The target was a PBP family phospholipid-binding protein from Alphaproteobacteria.

Target sequence: MAFELTTTAFGEGDRIPVRHTCDGDDLSPALKWADPPAGTQSFLLIVADPDAPGGVFHHWGVYEIPGTWRQLTEGYTANTRQAGFREAMNDFGNEGFNGPCPPPGHGTHHYHFRLYALSLATLNVPDRPSCPQLMDAARPNVLDVAEVMGLYTR

Starting minibinder sequence: GKLMKRVLKHLLKKFEKLPPDLQVELLHRIGYAAWAYANFKKMPPEEIMVAVLYIMANFLHDHGIFGEEDKDIFDLVDEAEREAIERRKR

All structures and outcomes here were computed rather than measured, and may not reflect real binding.

H61Q was predicted to render the binder far more potent at binding the target than the starting design. On binder helix 3, histidine had rested against the target's Q133 and hydrogen-bonded to it, whereas glutamine only grazed it, so the contacts did not explain the gain. This variant became the template, the best design so far and the base for further mutations.

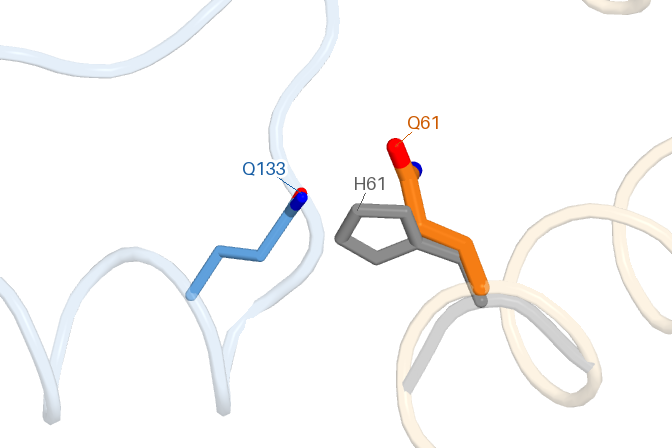
H61Q beside target Q133, with the old side chain in gray, the new one in orange and the target in blue. Only one of the repeated predictions is pictured each time, with dashes for its possible hydrogen bonds; the text counts only contacts that most of the models share.

Once R29I was made, the predicted interaction with the target was severely undermined. From binder helix 2, arginine had formed a salt bridge with target D91, hydrogen-bonded to the V56 backbone and lain against F57. Isoleucine could not be placed reliably, but its short, nonpolar side chain can make neither polar link, which probably accounted for the loss. The template kept R29.

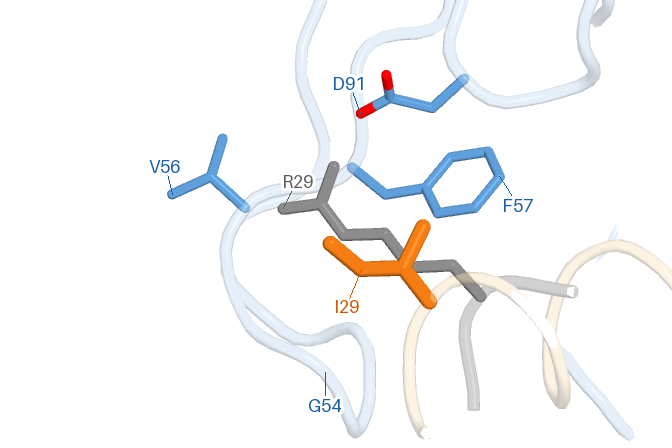
R29I with target G54, V56, F57 and D91.

Carrying F40R, the binder was expected to bind less readily than the template. The helix 2 phenylalanine had contacted target C22, C101 and R154. Arginine kept only C22 and added a salt bridge to target D26, apparently a poor trade for the aromatic packing. The mutation was dropped.

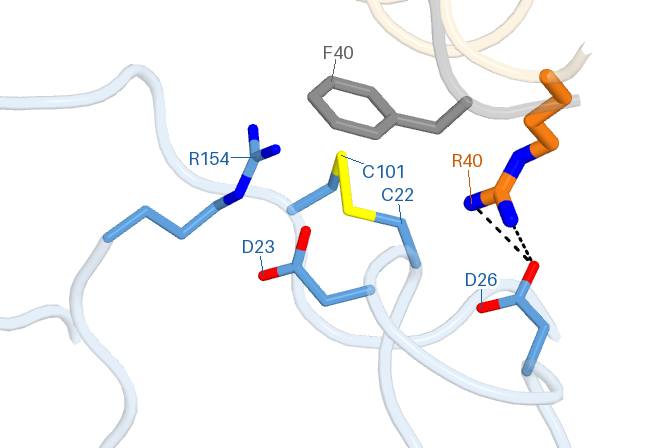
F40R among target C22, D26, C101 and R154.

D62Q made the binder a far more potent partner than the template in the prediction. Aspartate on helix 3 had hydrogen-bonded to target S130 and touched P132; the longer, neutral glutamine did both and also packed against S130. Binder Q61 gained contact with target P126 and a hydrogen bond to the R128 backbone. This closer fit may have outweighed losses elsewhere, including hydrogen bonds from binder R29 to target V56 and from binder Y54 to target R128. D62Q joined the template.

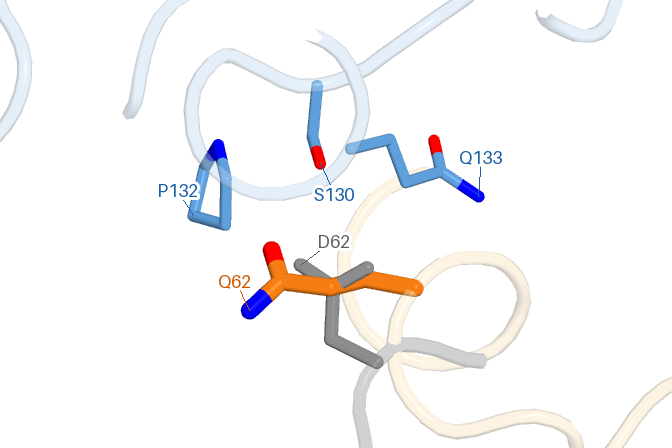
D62Q with target S130, P132 and Q133.

Once A51K was introduced, the modelled interaction was strengthened. Alanine on helix 3 had scarcely reached target F92 and G93. Lysine extended far enough to hydrogen-bond to target N94, and binder Y37 gained a bond to the same residue. These polar links plausibly explained the improvement, and A51K was carried forward.

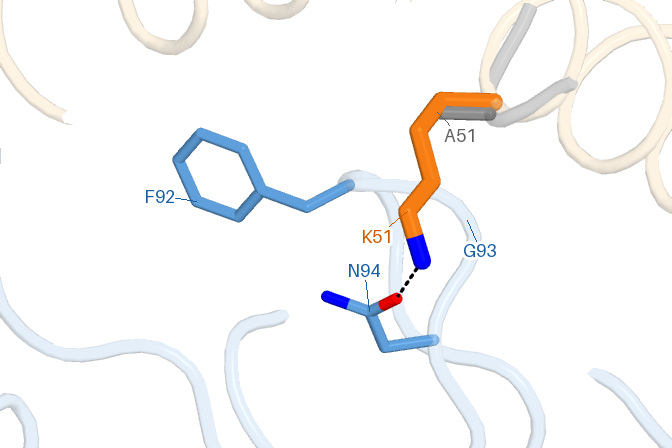
A51K near target F92, G93 and N94.

With A33F+N58F, the binder was predicted to bind far less readily. On helix 3, F58 kept the asparagine's contacts with target M89 and S130 and added R128 and P129. On helix 2, however, A33 had sat against target F92, which F33 only brushed, and binder Y37 lost its hydrogen bonds to the target's F92 backbone and N94. Crowding near F92 was a possible cause, though this variant did not separate the mutations. Neither was kept.

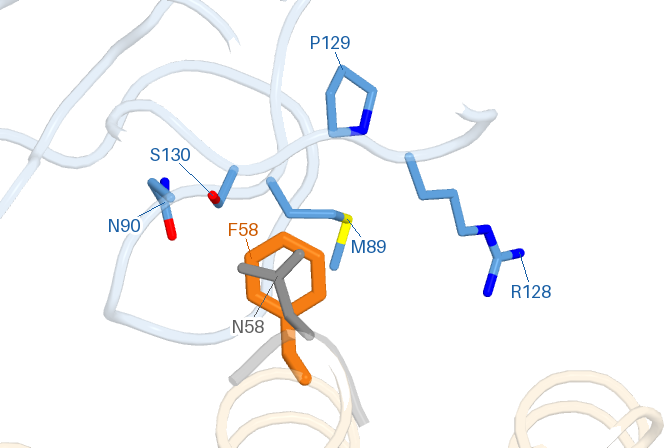
N58F with target M89, R128, P129 and S130.

Y54H left the binder with lower computed binding potency than the template. Both rings, on helix 3, lay against target M89 and G93. Elsewhere, packing of binder R29 with target F57 and of binder F74 with target M89 disappeared, while binder I55 and N58 gained contacts. These mixed changes gave no clear explanation, and Y54 stayed.

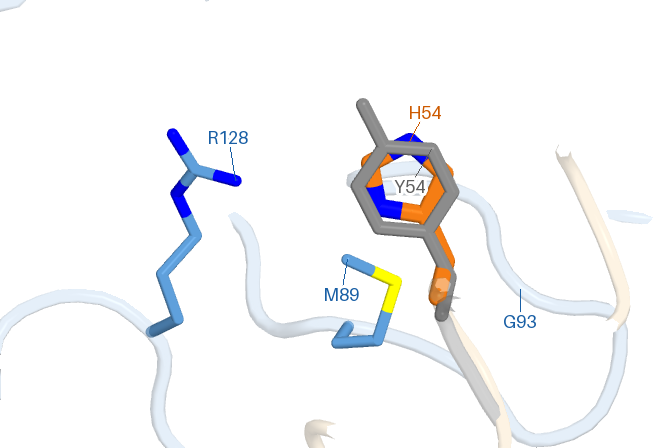
Y54H beside target M89, G93 and R128.

Once R29K+W35R was in place, the predicted interaction was strengthened. Lysine preserved the arginine's contacts with target V56, F57 and D91, including the salt bridge, consistent with a need for positive charge there. Further along helix 2, W35 had covered target P103 and P104, while R35 hardly met P103. Binder Y32 shifted from target F92 and C101 toward A52 and P53, and binder H28 also reached P53. Neither mutation could be credited alone, and both entered the template.

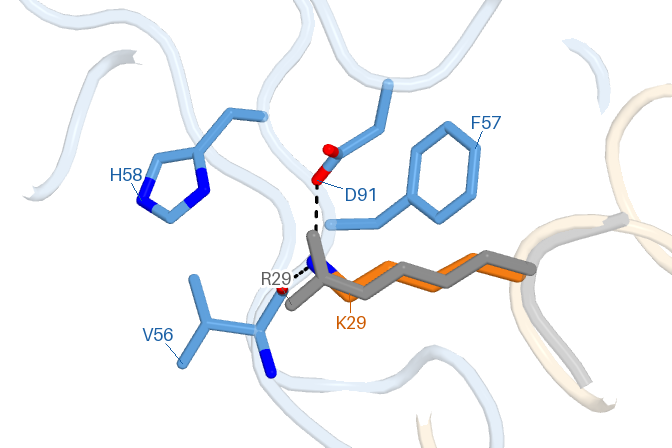
R29K with target V56, F57, H58 and D91.

Bearing E25V+N58S, the binder was expected to bind about as before. Valine on helix 2, like glutamate, only skimmed target G54. Serine at 58 held on to target M89 but lost the asparagine's contact with S130, suggesting that this contact mattered little. The template was unchanged.

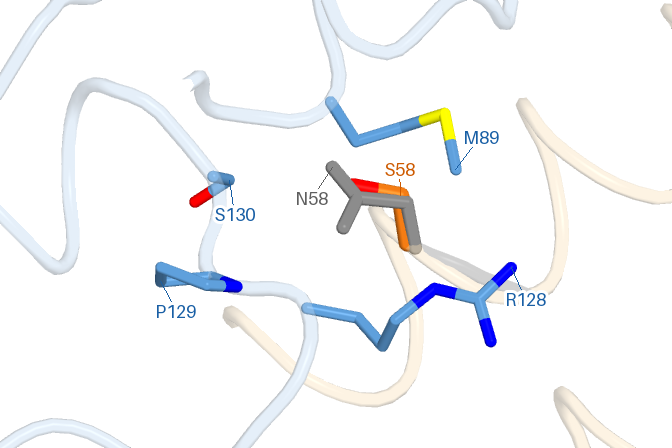
N58S near target M89, R128, P129 and S130.

A33F+F74N was predicted to render the binder less potent at binding than the template. F33 contacted target F92 as alanine had, and N74 on helix 4 retained the phenylalanine's contact with target R128. Binder Y37 again lost its hydrogen bonds to target F92 and N94. That repeat pointed toward bulk at position 33, although a cost from F74N could not be excluded. The pair was set aside.

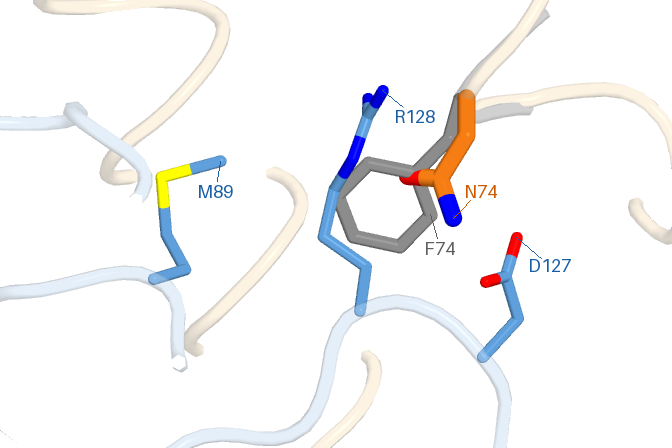
F74N with target M89, D127 and R128.

Once A33Y was made on its own, the modelled interaction was greatly undermined. Tyrosine made only marginal contact with target F92, where alanine had packed, and the same Y37 hydrogen bonds vanished. Every variant with an aromatic ring at 33 thus shared this loss, suggesting that a small residue left room for binder Y37, one helical turn away, to engage the target. A33 was retained.

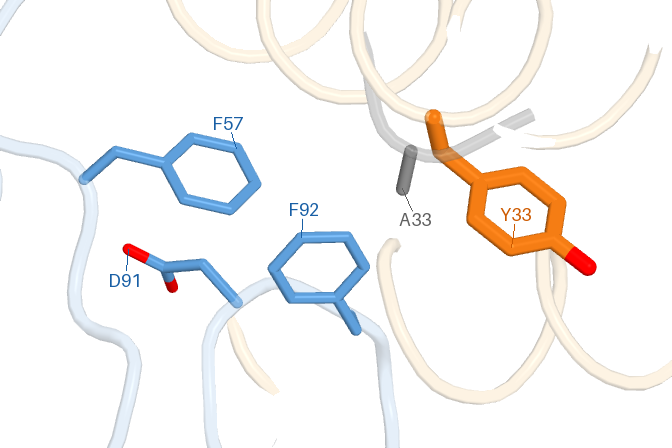
A33Y beside target F57, D91 and F92.

With F74L, the binder was predicted to bind about as readily as the template. Leucine leaned against target R128 as phenylalanine had, so this helix 4 contact did not seem to require a ring. Binder Q61 lost its contact with target P126 at no evident cost. The template kept F74.

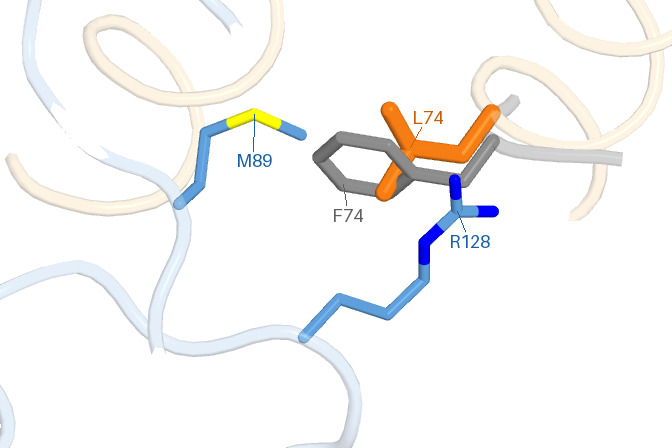
F74L with target M89 and R128.

E25L left the binder's computed binding potency roughly equal to the template's. Leucine settled against target G54, which glutamate had hardly reached, while binder H28 lost contact with target P53. The changes may have cancelled or both been minor, and the mutation was not adopted.

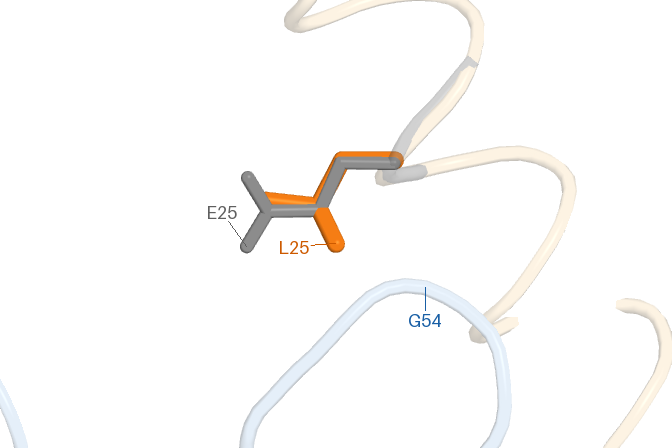
E25L next to target G54.

Once E25Q was made, the predicted interaction was preserved much as in the template. Glutamine removed the negative charge and remained at the fringe of target G54, suggesting that charge mattered little here. E25 stayed.

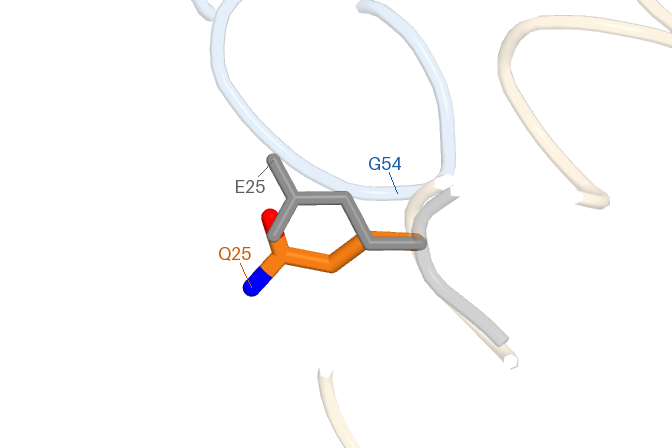
E25Q next to target G54.

Carrying H28F, the binder was expected to bind essentially as before. Both helix 2 rings rested on target P53 and G54, and the more hydrophobic one brought no apparent benefit. The template kept H28.

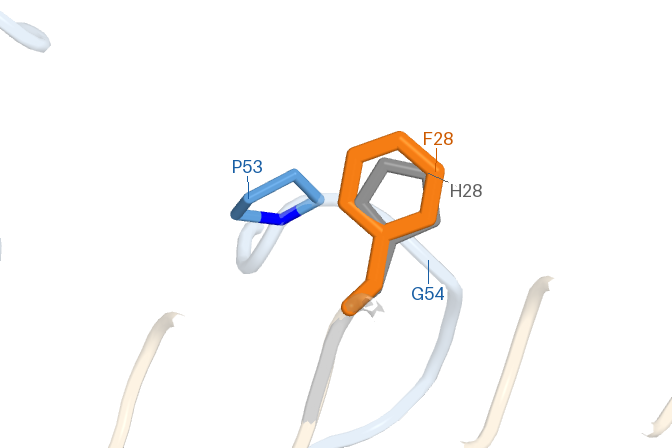
H28F with target P53 and G54.

The best design overall carried R29K+W35R+A51K+H61Q+D62Q. Its interface was modelled with confidence, and its predicted binding was far better than that of the start.

Final sequence: GKLMKRVLKHLLKKFEKLPPDLQVELLHKIGYAARAYANFKKMPPEEIMVKVLYIMANFLQQHGIFGEEDKDIFDLVDEAEREAIERRKR

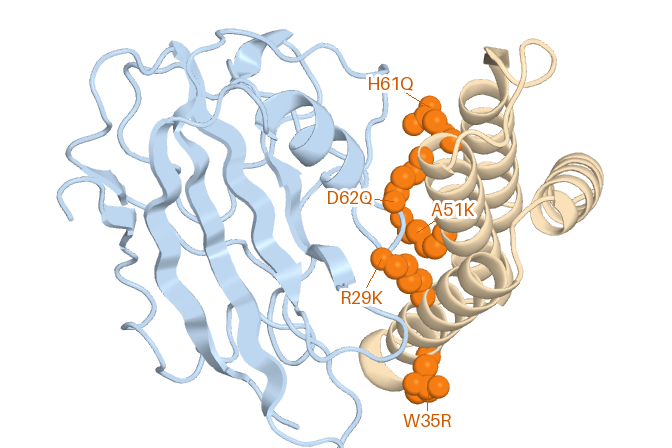
The final complex, with the target in pale blue, the binder in pale orange and side chains that differ from the start as orange spheres.

The predictions favored an interface carried by binder helices 2 and 3. On helix 2, they preferred a long, positive side chain at 29 to meet target D91 and the V56 backbone, small alanine at 33 against target F92, and phenylalanine at 40 against target C101 and R154. Binder Y32 and Y37 were never varied, but the former packed broadly around target P53 and F57, and loss of the latter's hydrogen bonds to target F92 and N94 repeatedly accompanied weaker predicted binding.

On helix 3, they favored lysine at 51 reaching target N94, tyrosine at 54 over target M89 and G93, and neutral glutamines at 61 and 62 along the target's P126 to Q133 stretch. Salt bridges from binder K41 to target D26 and from binder D78 to target R128 were present but untested. Binder positions 25, 28, 58 and 74 tolerated some substitutions without gain. The changes to avoid, by these predictions, were isoleucine at 29 and aromatic bulk at 33 above all, followed by arginine at 40 and histidine at 54.